A single phenylalanine is the only aromatic residue in an otherwise arginine- and lysine-rich site on the target, the ribonuclease P protein component of a Bacteroidales bacterium. A 64-residue minibinder faces this site mainly through its first and third helices. All structures here are computed, and every statement about binding comes from a prediction, not a measurement.

Target sequence: MINTNREERYKFTKAERVAGAKRVDAIFSSGESFISYPLRIVYLQHEQSLLPRCSILVTVPKKRIKKAVHRNRIKRLVRESFRLNKKLVNEIELCNQSLDIAFIYVKDTVSDYKEIQKAMHKALKQIAIRTQKREESEQAK

Starting binder sequence: QEIDLSEKEQNKLVNDALDGAEDPKNYDKYKSVLDILKRSKNKSEKIDMKIDVLEDILDDVKDQ

Backbone model:
Amino acid sequence: MINTNREERYKFTKAERVAGAKRVDAIFSSGESFISYPLRIVYLQHEQSLLPRCSILVTVPKKRIKKAVHRNRIKRLVRESFRLNKKLVNEIELCNQSLDIAFIYVKDTVSDYKEIQKAMHKALKQIAIRTQKREESEQAK
Amino acid sequence: QEIDLSEKEQNKLVNDALDGAEDPKNYDKYKSVLDILKRSKNKSEKIDMKIDVLEDILDDVKDQ
Repeated sequence: MINTNREERYKFTKAERVAGAKRVDAIFSSGESFISYPLRIVYLQHEQSLLPRCSILVTVPKKRIKKAVHRNRIKRLVRESFRLNKKLVNEIELCNQSLDIAFIYVKDTVSDYKEIQKAMHKALKQIAIRTQKREESEQAK
Repeated sequence: QEIDLSEKEQNKLVNDALDGAEDPKNYDKYKSVLDILKRSKNKSEKIDMKIDVLEDILDDVKDQ
């Protein structure tokens, strides 16, 4: 007897969330970054520890968005857009079993969902392209 | 009231919390650590980002 409604919400928090000091440090120390406005993206292919293939973290700095209710809304929109678009990353052949992605909000006002969804789609496509180029370069060495 | 922690102390506190905050049994402990970190002064941007991540983890744990 498994409570599916409550455990489905837990799926987002554990399975798809970057956690642990080492994982967070690795993203910000060694990750590659680019802008998909209103998001700054930092991503890192990480040695396998857990599935799923992609885990994310989302930050909305207080210096950008002062009210907590607005920051929480932005975080929800970013997480939802990732969930709807994560197939783009799943269709990418990755060398390792784990991809960690940080989404950092860099706009000073709340974006609507359409703007965030467009930025997410572009970001995931760009990660796919960059990941393929890195894989080819490492094989050539 | 602001708390005077060195960057090394801030980093140790936030890293320890990031390693343990997903366990709901630790919620009260790491919520207290979060409050201390938020009141500390002279935080670097990296520390602020880690604090933001910790706050998100604790919010998600609370909602479970």

Each variant adds one binder mutation to the current lead, initially the starting design.

There is reason to expect that D52E weakens binding. In helix 3, D52 lies against target T59, hydrogen-bonds to the backbone of target V60 and forms a salt bridge with target K75. Glutamate retains only the T59 contact, suggesting that its extra methylene misplaces the carboxylate.

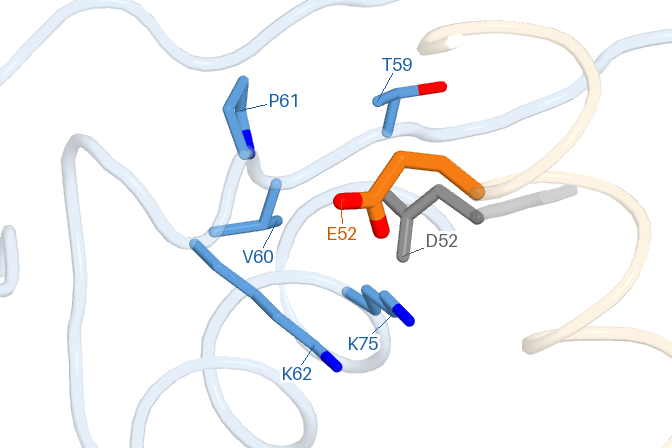
D52E, with the old side chain in gray, the new one in orange, and target T59, V60, P61, K62 and K75 in blue. The close-ups each come from a single predicted structure, whose polar contacts are dashed; only those that persist from model to model count as bonds in the text.

The L18E variant, built from the current lead, is predicted to be the weaker binder. L18, in helix 1, nestles against target G20, A21 and V24 and shares a backbone hydrogen bond with G20. The glutamate cannot be placed reliably, but a charge plausibly suits this nonpolar patch poorly.

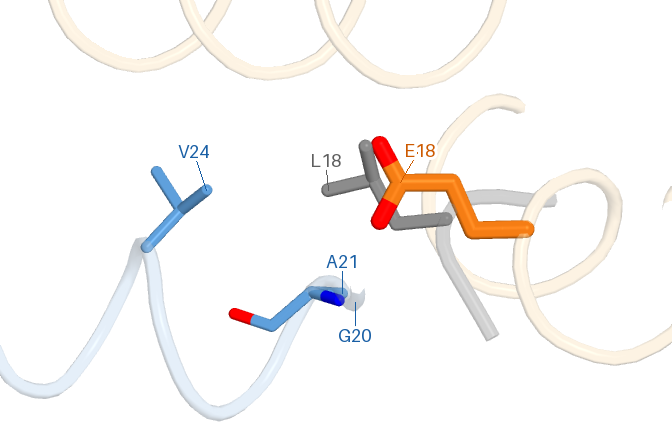
L18E beside target G20, A21 and V24.

If tested, K50N is expected to fall behind the current lead. Binder K50, in helix 3, forms a salt bridge with target D25, whereas the shorter, neutral asparagine only grazes target V24. Binder D56 also loses its packing and salt bridge with target K75, so the cost may extend beyond the mutated position.

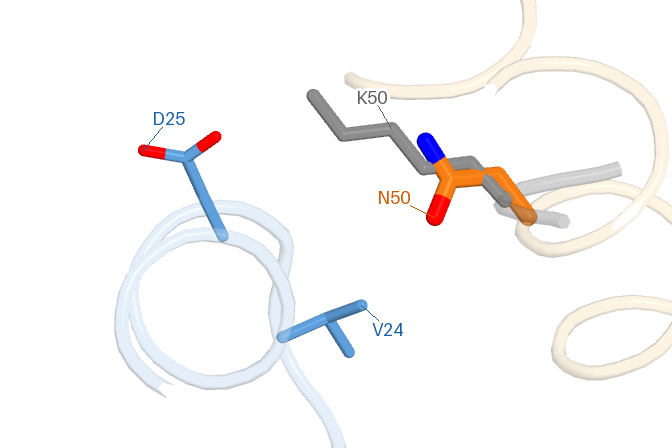
K50N with target V24 and D25.

The K8E mutant looks essentially unchanged in predicted binding and is not retained. Neither residue makes a lasting target contact from this helix 1 position, which may explain why reversing the charge matters so little.

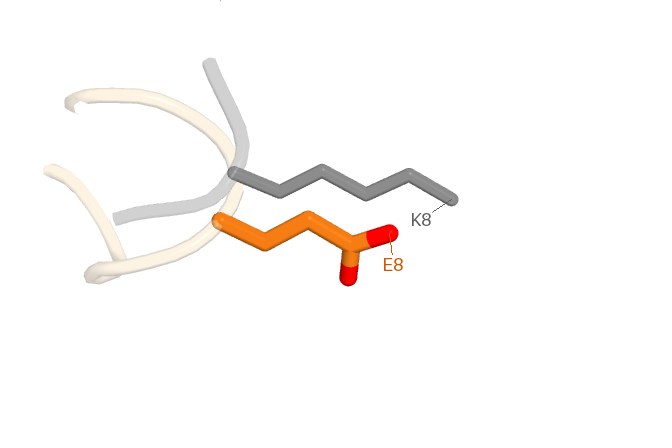
K8E, with no target residue near enough to be drawn.

E22Y probably impairs binding, according to the prediction. Binder E22 sits in a loop against target A19, and tyrosine keeps that contact while adding target K14. The contacts do not explain the decline, although losing a negative charge near a basic surface could contribute.

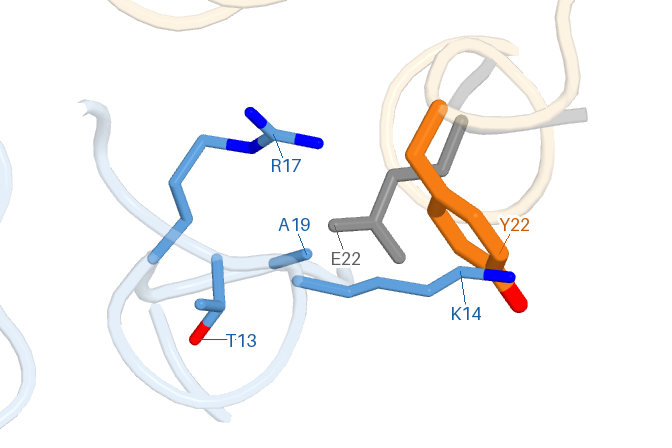
E22Y near target T13, K14, R17 and A19.

There is reason to expect that M49H leaves binding neither stronger nor weaker. Histidine, like methionine, reaches from helix 3 to target F28 and I104. Its ring apparently substitutes adequately on this hydrophobic surface, but the current lead keeps methionine.

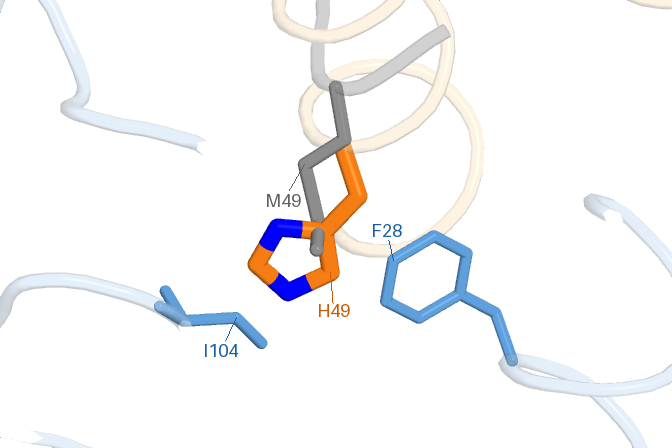
M49H against target F28 and I104.

Made from the current lead, the V53P variant is computed to bind more weakly. V53 rests on target L57, and proline touches target F28 and T59 as well, but the binder shifts. Binder L18 gains contact with target D25, and binder K46 makes new contacts with target S29 while losing its salt bridge to D25. Binder N15 and D19 lose their interactions with target A21. Proline, lacking an amide hydrogen, may distort helix 3.

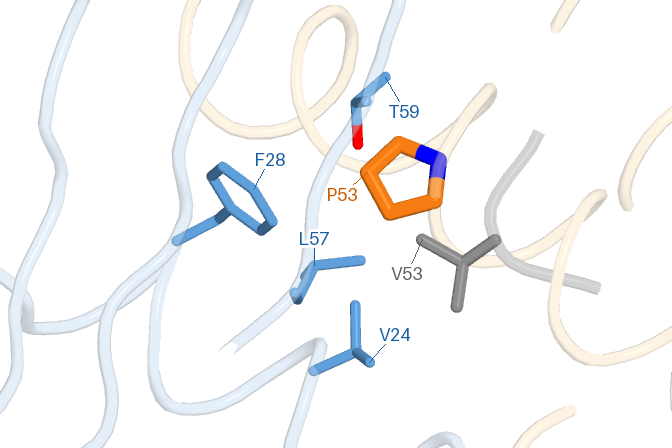
V53P among target V24, F28, L57 and T59.

In a test, N15E would be expected to trail the current lead. N15, in helix 1, leans on target A21. The modelled position of the glutamate is uncertain, so repulsion from nearby target D25 is only a possible explanation.

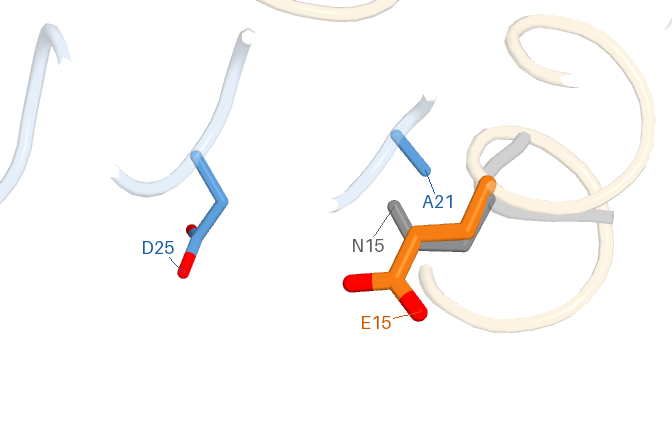
N15E with target A21 and D25.

The V53G mutant looks like a step backward in predicted binding. Glycine scarcely reaches target L57, where valine sits snugly. Binder K50 gains contact with target V24, and binder D52 replaces D56 in packing against target K75. Glycine removes hydrophobic bulk and, like proline, is a poor helix former; either could account for the result.

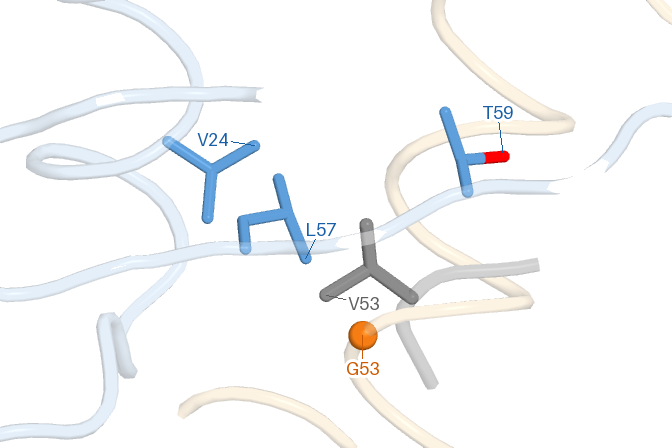
V53G facing target V24, L57 and T59.

K50H is predicted to impair binding. It removes the lysine that pairs with target D25, and no dependable placement emerges for the histidine. A shorter, mostly neutral side chain is presumably a poor substitute in that salt bridge.

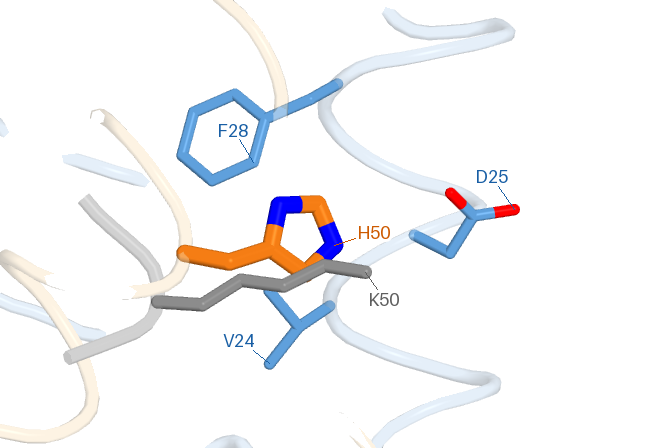
K50H near target V24, D25 and F28.

There are grounds to expect weaker binding from D56K. In helix 3, D56 lies against target K75 and forms salt bridges with it and target R79. Lysine instead touches target R17, and the binder moves. Binder E45, K46 and M49 gain contacts with target I104, F28 and V24, respectively, while binder D19 loses its hydrogen bond to target A21. Repulsion from the basic surface is a likely cause.

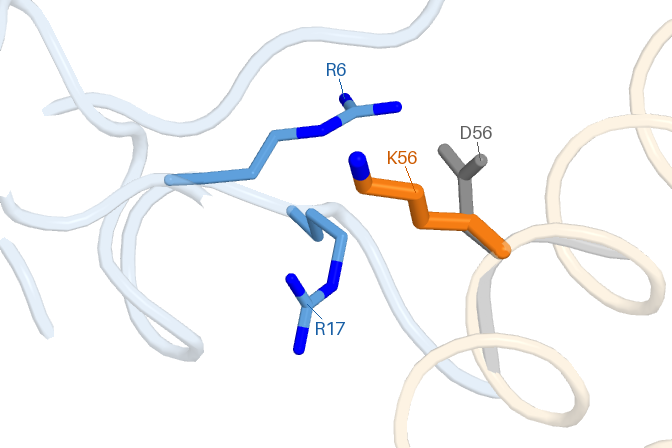
D56K with target R6 and R17, the old binder superimposed on the new pose.

The K50Y variant, derived from the current lead, is modelled as the weaker binder. The tyrosine has no well-defined placement and cannot supply lysine's positive charge to target D25. Together with asparagine and histidine, it suggests that this position needs the charge.

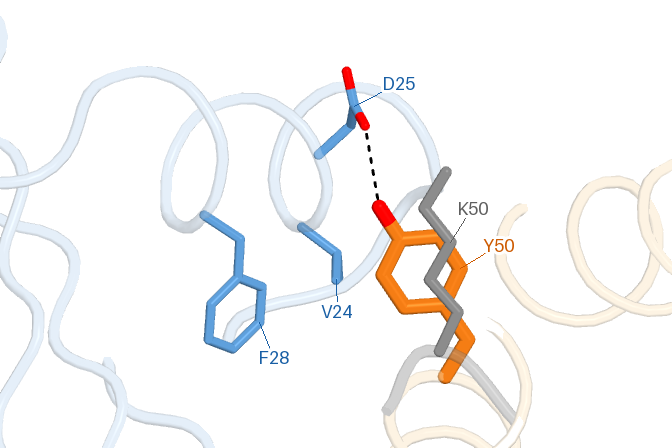
K50Y beside target V24, D25 and F28.

If tested, M49L is expected to come out ahead of the current lead, and it is carried forward. Leucine covers target F28 and I104 as methionine does. New packing appears between binder D19 and target A21, and between binder K46 and target F28 and S29. Since histidine also reaches F28 and I104 without benefit, leucine's branched, nonpolar shape may let neighboring residues settle more closely.

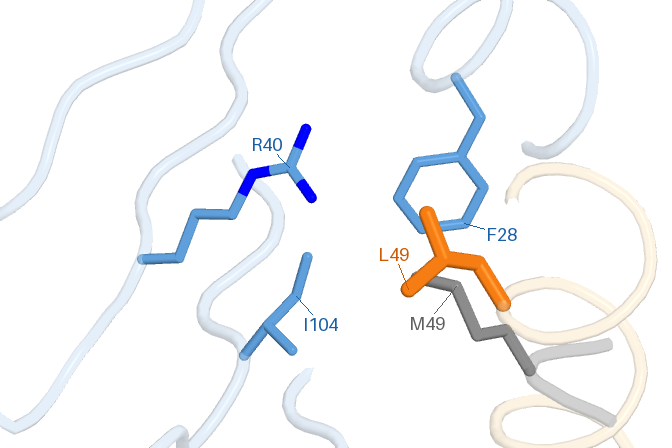
M49L with target F28, R40 and I104.

The D56S mutant looks like an improvement in predicted binding and becomes the current lead. In the M49L background, D56 hydrogen-bonds to target T59 and the target V60 backbone, lies against target T59 and K75, and forms a salt bridge with K75. Serine instead hydrogen-bonds to the target V58 backbone and engages K75 through both its backbone and its side chain. Binder E55 loses its salt bridge with target K62. A compact hydroxyl may fit beside the target strand well enough to outweigh the lost charge pairs.

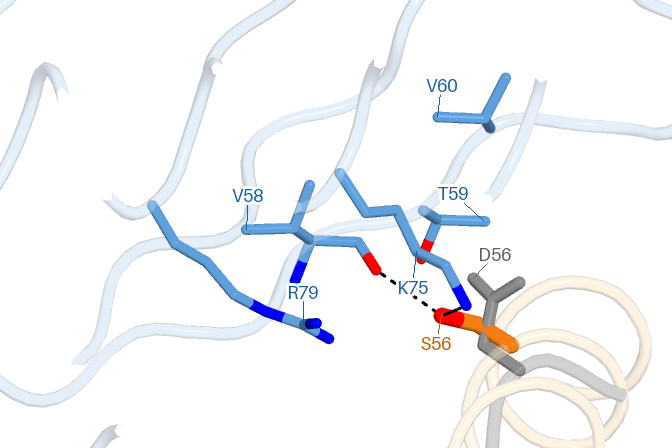
D56S among target V58, T59, V60, K75 and R79.

S56Q probably makes little difference to binding, as computed, so serine stays. Glutamine keeps a hydrogen bond to the target V58 backbone, adds one to target V60, and rests on target T59 and K75 without serine's hydrogen bonds to K75. Binder D59 gains a salt bridge with target K62, while binder V53 loses contact with target V24. These exchanges appear to cancel.

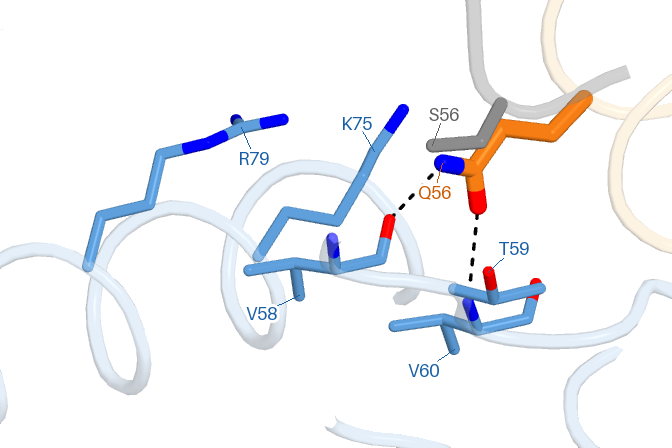
S56Q among target V58, T59, V60, K75 and R79.

There is reason to expect that E55Q strengthens binding, and it is retained. In helix 3, E55 lies against target K62, whereas glutamine only brushes target K62 and R71. Binder V53 gains contact with target T59, and binder D63 with target N72. The glutamine's own contacts do not explain the gain, which may come from these adjustments along the helix.

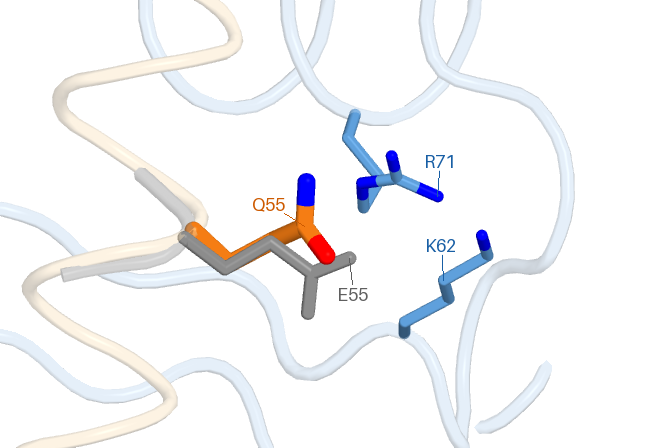
E55Q with target K62 and R71.

The best design combines M49L, E55Q and D56S. It is predicted to bind far better than the starting design, and its interface is modelled with confidence.

Final binder sequence: QEIDLSEKEQNKLVNDALDGAEDPKNYDKYKSVLDILKRSKNKSEKIDLKIDVLQSILDDVKDQ

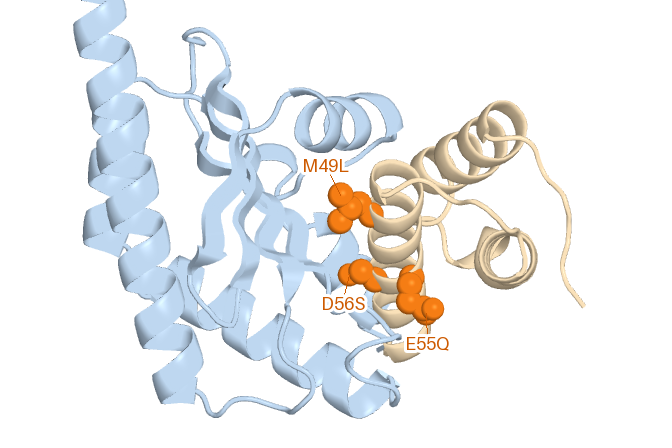
The final complex, with the target in pale blue, the binder in pale orange and side chains that differ from the start as orange spheres.

The predictions favor a binder that meets this target's nonpolar patch with aliphatic side chains: L18 on target A21 and V24, L49 on target F28, and V53 among target V24, F28, L57 and T59. At the edge of that patch, binder K46 and K50 pair with target D25, and binder N15 and D19 engage target A21. Along the target strand, aspartate is preferred to glutamate at binder position 52, and a neutral hydrogen-bonding residue, serine or glutamine, suits position 56. With serine there, glutamine is favored over glutamate at position 55.

Acidic binder residues meet the surrounding basic surface in the final model: E22 pairs with target R17, E45 with target R40, D59 with target R71, D60 with target K75 and R79, and D63 with target R76. Of these, only E22 is probed by mutation, and it is preferred to tyrosine. Negative charge is nevertheless useful only in particular places. The predictions argue against glutamate at binder positions 15 and 18, as well as lysine at 56, loss of the positive charge at 50, and proline or glycine at 53.